# Designing a minibinder for a nitroreductase family protein

The binder covers a mixed surface on its target, a nitroreductase family protein from Gammaproteobacteria. This surface runs from a largely nonpolar N-terminal helix, across a cluster of basic side chains and a loop near the C-terminus, to a strand bearing leucines and a tyrosine. The binder has 92 residues and meets it with two helices and an N-terminal loop.

Target sequence: MTRITDFIRFAFFSQKITESEYCIFEDERYFLPSTIDKVEKIIEESTLENINKNLFNRYSSRQLKNKTPTINDAKKILNASYGFLTKSNRTIPSAGGYYPLKLFLCKIENGNIINIYEYCPQKSDILFLYSLNQPLKETMDVHHVDFKSVSWMILWSCRLTAIASRYGSKSYRFVCIEVGHSAQMAILECLSLGFESITIGGLNELFIRESILKSGRRNLPQYAMLF

Starting binder sequence: NDYDVTKEEIGEFLIDMIEDDEGYAERKLQAIKDDGDDNSEDKKEAIKEVGEDLKTIAKFLREAKKEGLLDDEVFEEAFKKIRKLKKKLDNQ

Predicted starting complex, target first:
């Protein structure tokens, strides 16, 4: 087997994680853990250092009661999620130091995506790309989210050429791990700014690629956060 | 082997990646221009990023041809597109 076939397989597989493979499960409640009632002791808030104390306020919300977060608030969240702490240090680690993610910011009004920006980590800033008029709800398969309560969406995408030539099919695993690191930092910064959020993994990847990012296979959608 | 990826699919995928990079580059360079300044550093960084993508795609094309996974006609078409795009970016 050659590295090129592994790369193509990864690209096809990441786009072909389909509803049929996912729909083996009938209902998310079907697999709820049975061990929650056996929790004997929770973490005492007094034992956490300052930044970890925000964990006691962390939750996901399907109706966001945010006073309208500003574009500067969104920039702070983006900087925390994937930015540079120094010229050589980022807020999160990346396998091999490749940092293959591209983050985008979408402005939401009345449940519609109206503007999209690219996050530029080297500049700690965003670049306006273009205006849109696309329904936010078409980007994801989620239940009971009040899309009209949403002001912003962060999209995590993978720049496949940045990592797949080095790691082949393992690139998928490393991308998932890195998105997890980045999204958790975004969540914590949202909390610090006083905003509610929800993260979404059930994306309509084709709609996002074709209608939102307009980048085909260059930027493969991975994850989203609404705030 | 166990893969369901045909020679034709490999060629189409690699050509699509070149075309997707071209579209992205055009939109990003226009966005930089529209941001109020024709900043040569921002343009240089965007061009460099796309150039690195094209080098990676070129490596994949050579590997696919060496393995017999790509027709000569498709290989030549794809490299022609890379050279054209690289020349276009060099003129920015």
């Amino acid at each position: 087997m050659t590295r090129i076939t592994d790369f193509i397989r990864f690209a096809f597989f990441s786009q072909k994680i389909t509803e049929s493979e996912y729909c083996i499960f009938e209902d998310e409640r079907y697999f709820l853990p049975s061990t929650i009632d056996k929790v004997e002791k929770i973490i005492e808030e007094s034992t956490l250092e300052n930044i970890n104390k925000n964990l006691f306020n962390r939750y996901s919300s399907r109706q966001l009661k945010n006073k309208t977060p500003t574009i500067n608030d969104a920039k702070k969240i983006l900087n925390a999620s994937y930015g540079f702490l120094t010229k050589s240090n980022r807020t999160i680690p990346s396998a091999g130091g490749y940092y293959p993610l591209k983050l985008f910011l979408c402005k939401i009004e009345n449940g519609n995506i109206i503007n999209i920006y690219e996050y530029c980590p080297q500049k700690s800033d965003i670049l306006f790309l273009y205006s849109l008029n696309q329904p936010l709800k078409e980007t994801m398969d989620v239940h009971h989210v009040d899309f009209k309560s949403v002001s912003w969406m962060i999209l995590w995408s993978c720049r496949l050429t940045a990592i797949a030539s080095r790691y082949g099919s393992k690139s998928y695993r490393f991308v998932c791990i890195e998105v997890g690191h980045s999204a958790q930092m975004a969540i914590l910064e949202c909390l610090s700014l006083g905003f509610e959020s929800i993260t979404i993994g059930g994306l309509n990847e084709l709609f996002i690629r074709e209608s939102i990012l307009k980048s085909g296979r260059r930027n493969l959608p991975q994850y989203a956060m609404l705030f | 082997n166990d893969y369901d990826v045909t020679k034709e699919e490999i060629g189409e995928f690699l050509i699509d990646m070149i075309e997707d990079d071209e579209g992205y580059a055009e939109r990003k360079l226009q966005a930089i221009k529209d941001d109020g300044d024709d900043n040569s550093e921002d343009k240089k960084e965007a061009i460099k990023e796309v150039g690195e993508d094209l080098k990676t795609i070129a490596k994949f094309l050579r590997e696919a041809k060496k393995e017999g996974l790509l027709d000569d006609e498709v290989f030549e078409e794809a490299f022609k597109k890379i050279r054209k795009l690289k020349k276009k970016l060099d003129n920015q």

All structures and effects on binding here are a prediction model's presumably reasonable guesses, and none is measured. Each round makes substitutions in the parent sequence, meaning the best design so far, and is compared with it.

## The N-terminal helix and the basic cluster

Round 1 combines V5F, D35S and F60Y. In the binder's loop, Val5 rests on target Ile8 and Phe12. Asp35 in its first helix touches target Leu127, and Phe60 in its second lies against target Ile4, Phe7 and Ser165. As a result of these substitutions, predicted affinity is gained, and all three enter the parent sequence.

The new Phe5 also reaches target Thr5, while Ser35 only grazes target Leu127. Tyr60 keeps the old ring's contacts, adds target Met1 and hydrogen bonds with target Thr2. A larger nonpolar surface and a well-placed hydroxyl may both help, but their effects cannot be separated.

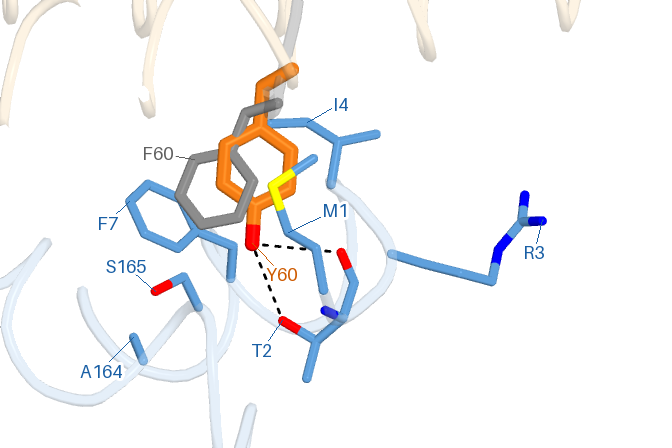
F60Y beside target Met1, Thr2, Ile4 and Phe7, with the old side chain gray, the new one orange and target residues blue. Each close-up shows one of several predicted models, with close polar atoms joined by dashes; the text goes by what most predictions agree on, which may be fewer bonds.

Round 2 tries I10L, D21Y and E49Q. In the binder's first helix, Ile10 brushes target Ile4 and Ile8, and Asp21 pairs with target Arg218. Glu49, in the second, forms salt bridges with target Lys102, Arg159 and Arg218. The substitutions make predicted binding much weaker. The variant has no reliable placement on the target, plausibly because two negative charges facing the basic cluster are gone.

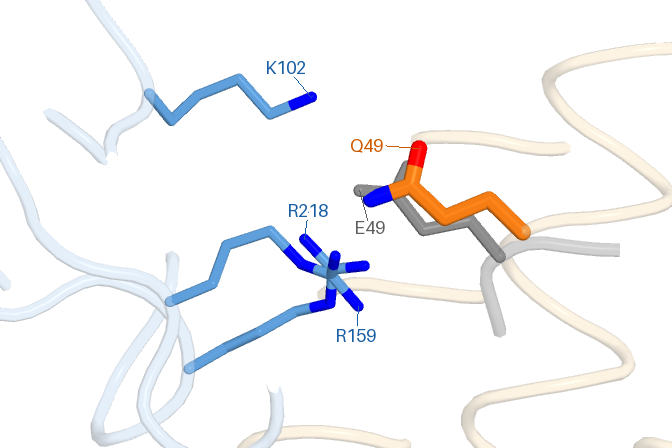
E49Q, laid onto the parent's pose, near target Lys102, Arg159 and Arg218.

Round 3 makes F5K, K28R and I32A. Binder Phe5 covers target Thr5, Ile8 and Phe12. In the first helix, Lys28 pairs with target Glu118 and leans on target Leu127, which binder Ile32 scarcely reaches. Should these substitutions be adopted, the target is expected to be held far more weakly. No dependable complex emerges. Lysine seems ill suited to the nonpolar patch at binder position 5, though the other changes may contribute.

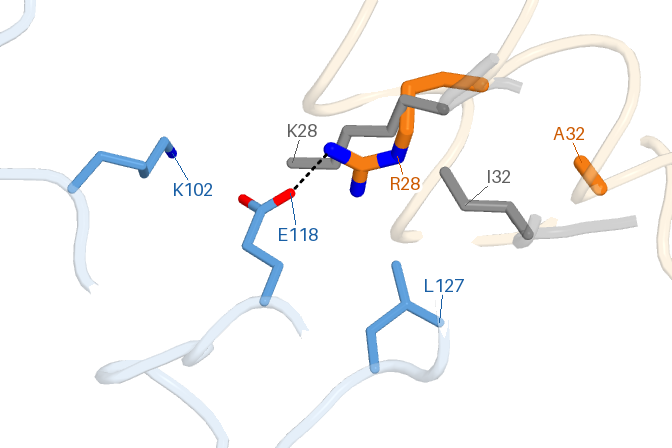
K28R and I32A near target Lys102, Glu118 and Leu127.

Round 4 brings F5L, E49K and E67Y. Binder Phe5 sits on the target's N-terminal helix, Glu49 faces the basic cluster, and Glu67, farther along the second helix, skims target Arg3. As a result of this set, much predicted affinity is lost. The binding geometry is uncertain, but a lysine placed among positive charges is likely to be repelled.

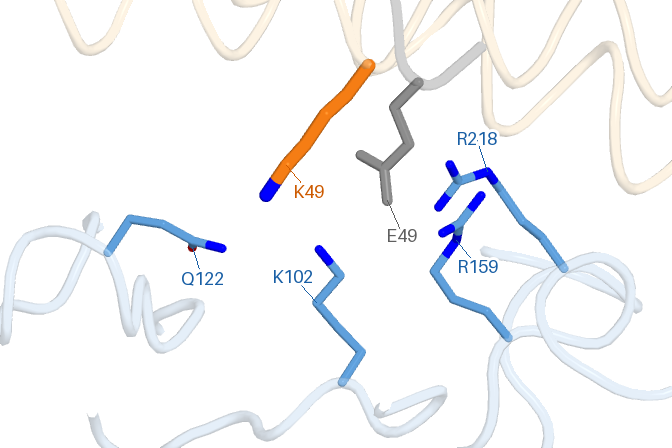
E49K, superposed on the parent's pose, near target Lys102, Arg159 and Arg218.

Round 5 joins F5Y and F13H to E49K. Besides binder Phe5 and Glu49, this alters Phe13 in the first helix, which nestles among target Phe7, Ile8, Ala11, Leu160 and Arg217. The combination makes modelled binding far weaker, with no trustworthy pose. Charge reversal is again a suspect, as is a polar histidine in mostly nonpolar surroundings.

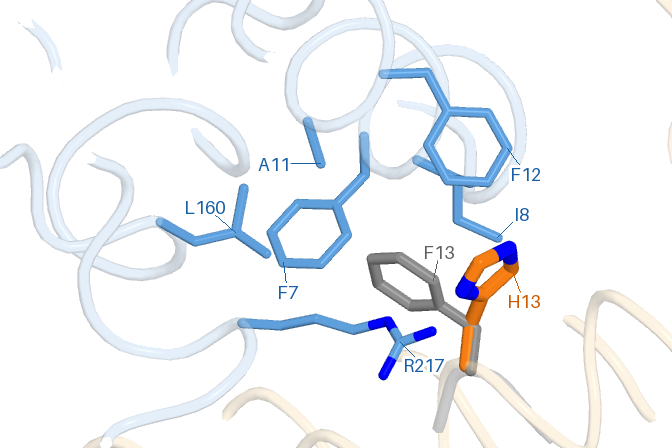
F13H, laid onto the parent's pose, among target Phe7, Ile8, Ala11 and Leu160.

Round 6 tests F13M alone, replacing that same binder ring with a flexible, nonpolar chain. Should it be adopted, the target is predicted to be held more weakly. Met13 keeps target Phe7, Ile8 and Ala11 and adds Phe12, but loses target Leu160 and Arg217. Some contacts elsewhere also lapse, although binder Glu63 gains a salt bridge with target Arg3. The broad ring probably spans this site better than methionine can.

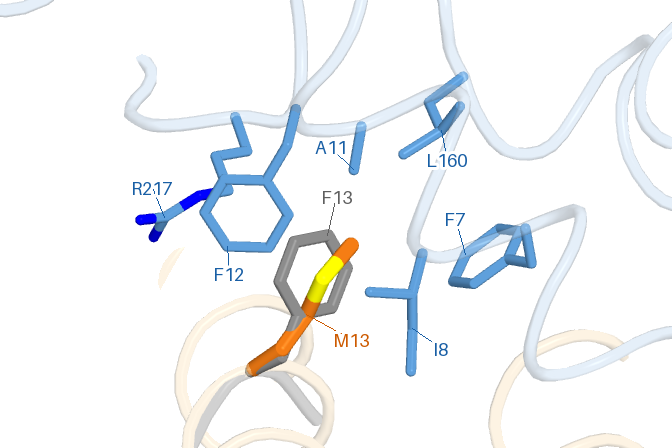
F13M among target Phe7, Ile8, Ala11, Phe12, Leu160 and Arg217.

## Around the C-terminal loop and the leucine-bearing strand

Round 7 combines Y3D, D16N and E49A. The backbone of binder Tyr3 hydrogen bonds to target Arg9, Asp16 in the first helix pairs with target Arg217, and Glu49 engages the basic cluster. As a result of these changes, computed affinity is lost.

Binder Asp3 has no lasting contact, Asn16 touches target Arg217 without a salt bridge, and Ala49 offers only a backbone hydrogen bond to target Arg159. Lost charge pairing is the likely cause. Every variant lacking Glu49 fares worse, although none changes it alone.

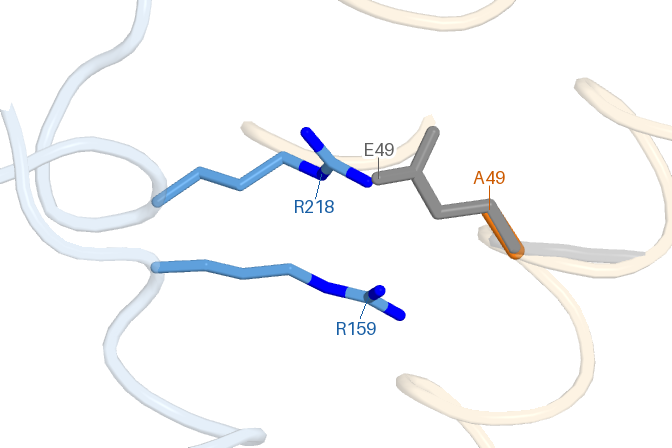
E49A near target Arg159 and Arg218, with the old binder laid onto the new pose.

Round 8 makes F5M, D20L and R27I. Binder Phe5 lies on the target's N-terminal helix. In the binder's first helix, Asp20 touches target Ser215 and Gly216 and hydrogen bonds to the backbone of target Arg217. Binder Arg27 lies along target Tyr130 and Lys214, bonding to the latter's backbone. The substitutions make predicted binding much weaker. With no credible pose, there are no contacts to show which change is responsible.

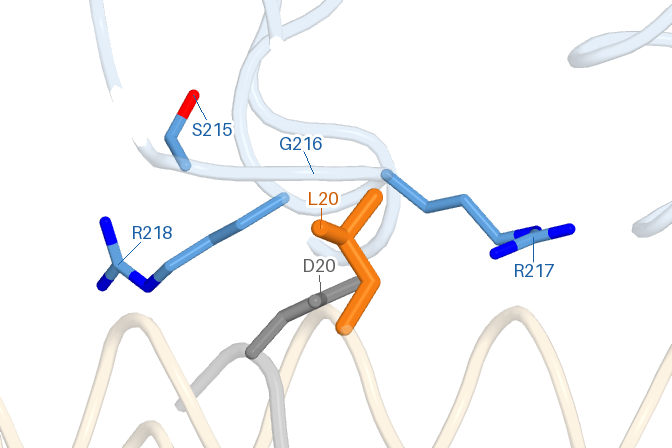
D20L, superposed on the parent's pose, beside target Ser215, Gly216, Arg217 and Arg218.

Round 9 takes R27I by itself, replacing the arginine beside target Tyr130 and Lys214. Should it be adopted, the target is expected to be held more tightly, and it joins the parent sequence. Ile27 keeps both neighbors without the hydrogen bond, and binder Tyr24 gains a hydrogen bond to target Glu118. Compact nonpolar packing apparently suits this site, which points to F5M or D20L as the trouble in round 8.

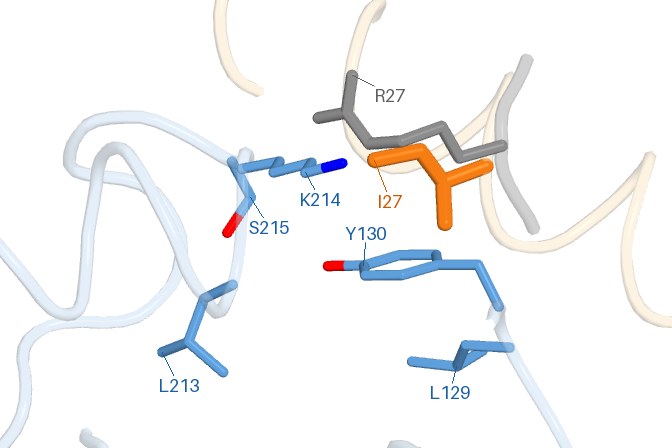
R27I near target Leu129, Tyr130 and Lys214.

Round 10 tries D16Y, D20L and E63I. Binder Asp16 pairs with the side chain of target Arg217, Asp20 bonds to its backbone, and Glu63 in the second helix just reaches target Arg3. As a result of the substitutions, predicted affinity falls sharply, and no convincing pose remains. Both variants carrying D20L fare badly, perhaps because leucine cannot supply aspartate's hydrogen bond, but neither isolates it.

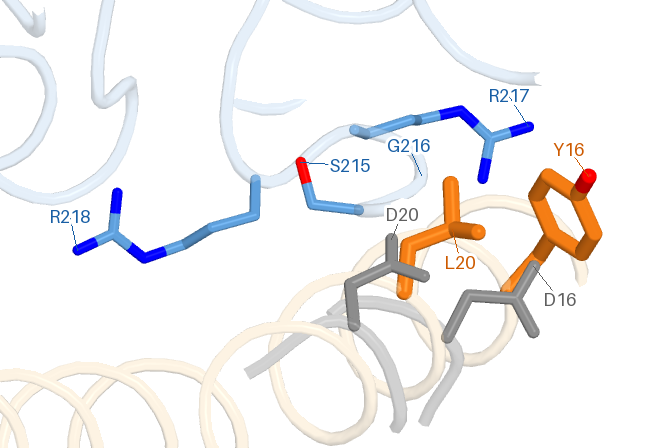
D20L and D16Y, laid onto the parent's pose, beside target Ser215 through Arg218.

Round 11 makes A31F in the binder's first helix, where alanine's methyl group sits against target Leu127 and Leu129. A31F makes computed binding far weaker. The binder can no longer be placed with confidence, which suggests that helix and strand lie too close together to admit a ring.

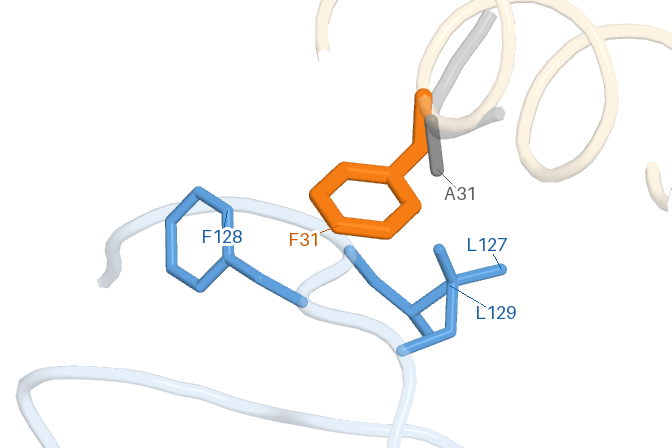
A31F, superposed on the parent's pose, against target Leu127, Phe128 and Leu129.

## The binder's N-terminal loop and helical faces

Round 12 tests N1F at the binder's tip, where Asn1 has no persistent partner. Should it be adopted, the target is predicted to be held about equally tightly, so the parent sequence stays unchanged. Phe1 only brushes target Arg9, and binder Glu52 gains a salt bridge with target Arg159. The ring probably buries too little surface to matter.

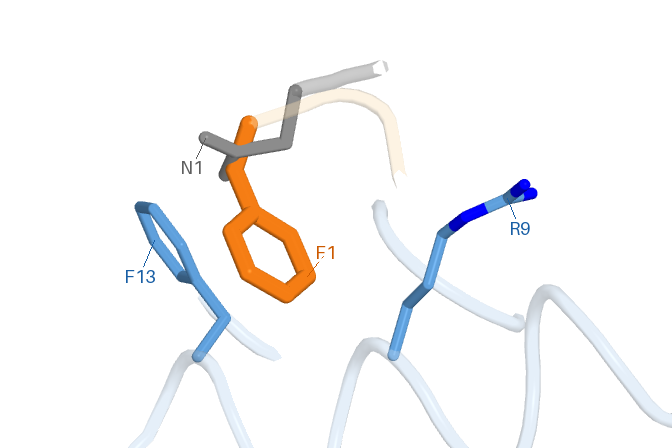
N1F near target Arg9 and target Phe13.

Round 13 makes Y3D alone, at the loop residue whose backbone bonds to target Arg9. As a result of Y3D, predicted affinity is gained, and the substitution is carried forward. Asp3 makes the same backbone bond, so the contacts do not explain the gain. The result does suggest that the loss in round 7 comes from D16N, E49A or both.

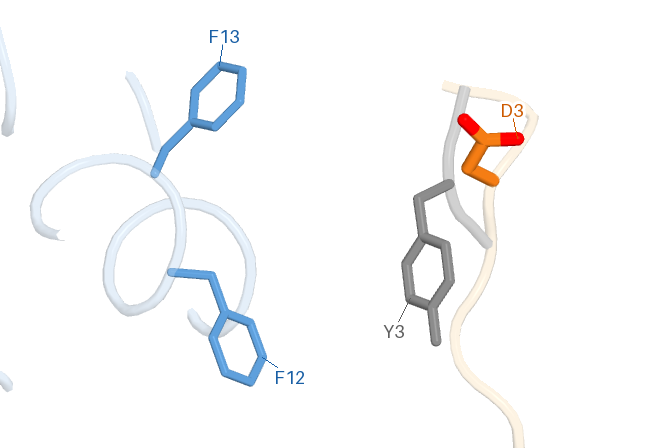
Y3D with the target's Phe12 and Phe13.

Round 14 combines F5Y, A31I and E63Q. Binder Phe5 now covers target Thr5, Ile8, Arg9 and Phe12, Ala31 meets target Leu127 and Leu129, and Glu63 bonds to the backbone of target Ile4. The set makes modelled binding much weaker.

Tyr5 loses target Arg9 and Ile31 loses target Leu127, while Gln63 keeps its bond and adds contacts with target Thr2 and Arg3. Binder Tyr24 also loses its bond to target Glu118, and Ile27 parts from target Lys214. Bulk at position 31 may displace the first helix, which would agree with A31F, though the other substitutions could share the blame.

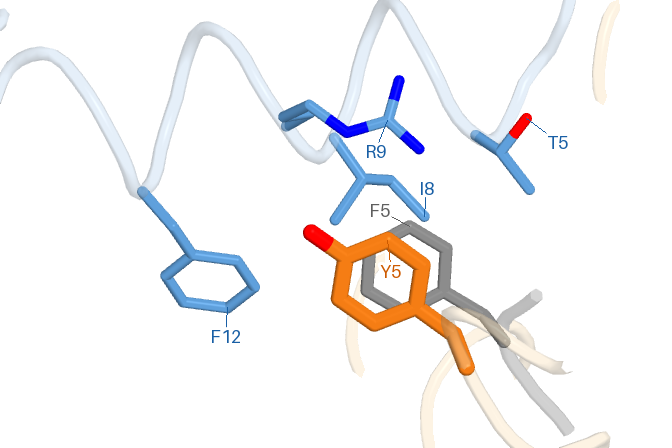
F5Y against target Thr5, Ile8, Arg9 and Phe12.

Round 15 brings M17L, D21E and T56I. In the binder's first helix, Met17 touches target Phe7 and Leu160, and Asp21 pairs with target Arg218. Thr56 in the second rests on target Thr161. Should these substitutions be adopted, the target is expected to be held more tightly, and all three are kept.

Leu17 retains methionine's partners, the longer Glu21 adds packing against target Arg218 to its salt bridge, and Ile56 extends to target Ser165. Together they probably improve the fit while preserving charge, though none can be credited alone.

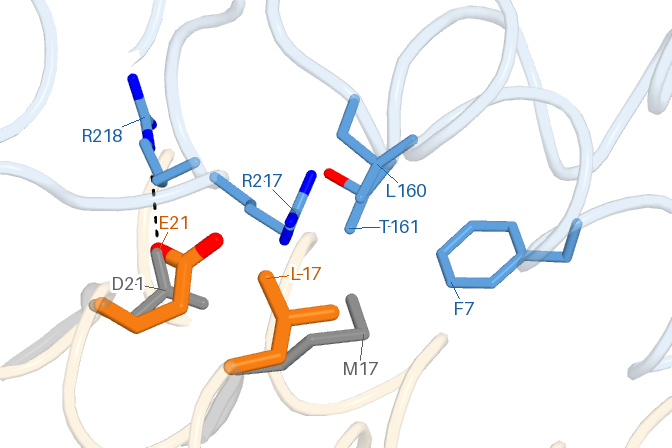
M17L and D21E near target Phe7, Leu160 and Arg218.

## The interface as a whole

The best design overall comes from round 15 and carries Y3D, V5F, M17L, D21E, R27I, D35S, T56I and F60Y. It is predicted to bind far better than the starting design, with a confidently modelled interface.

Final binder sequence: NDDDFTKEEIGEFLIDLIEDEEGYAEIKLQAIKDSGDDNSEDKKEAIKEVGEDLKIIAKYLREAKKEGLLDDEVFEEAFKKIRKLKKKLDNQ

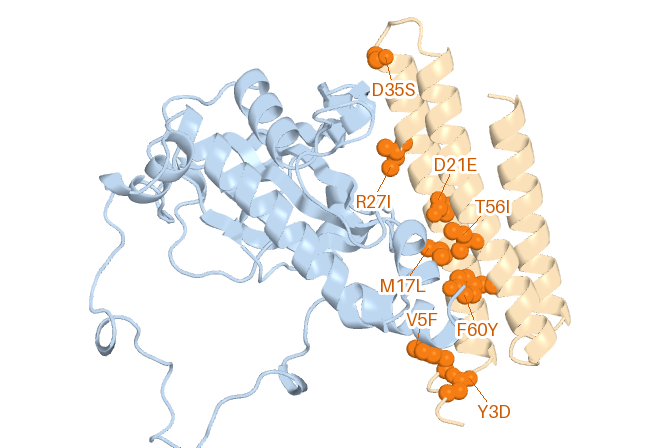
The final complex, with the target pale blue, the binder pale orange and side chains that differ from the start as orange spheres.

Against the target's N-terminal helix, the predictions favor aromatic and aliphatic side chains: binder Phe5, Phe13, Leu17 and Tyr60, with Ile56 nearby on target Thr161 and Ser165. Of these, Phe13 has the most direct support. Opposite the basic cluster and C-terminal loop, they favor acids at binder positions 16, 20, 21 and 49, and the untested Asp53 also forms salt bridges there. Along the target's strand, they favor isoleucine at binder position 27 and a small residue at 31, while binder Tyr24 and Lys28 engage target Glu118. In the binder's loop, aspartate is preferred to tyrosine at position 3.

The predictions argue against bulk at binder position 31 and against giving up the phenyl ring at 13. On the less direct evidence of combined substitutions, they also disfavor neutralizing or reversing Glu49, placing leucine at 20, and replacing Phe5.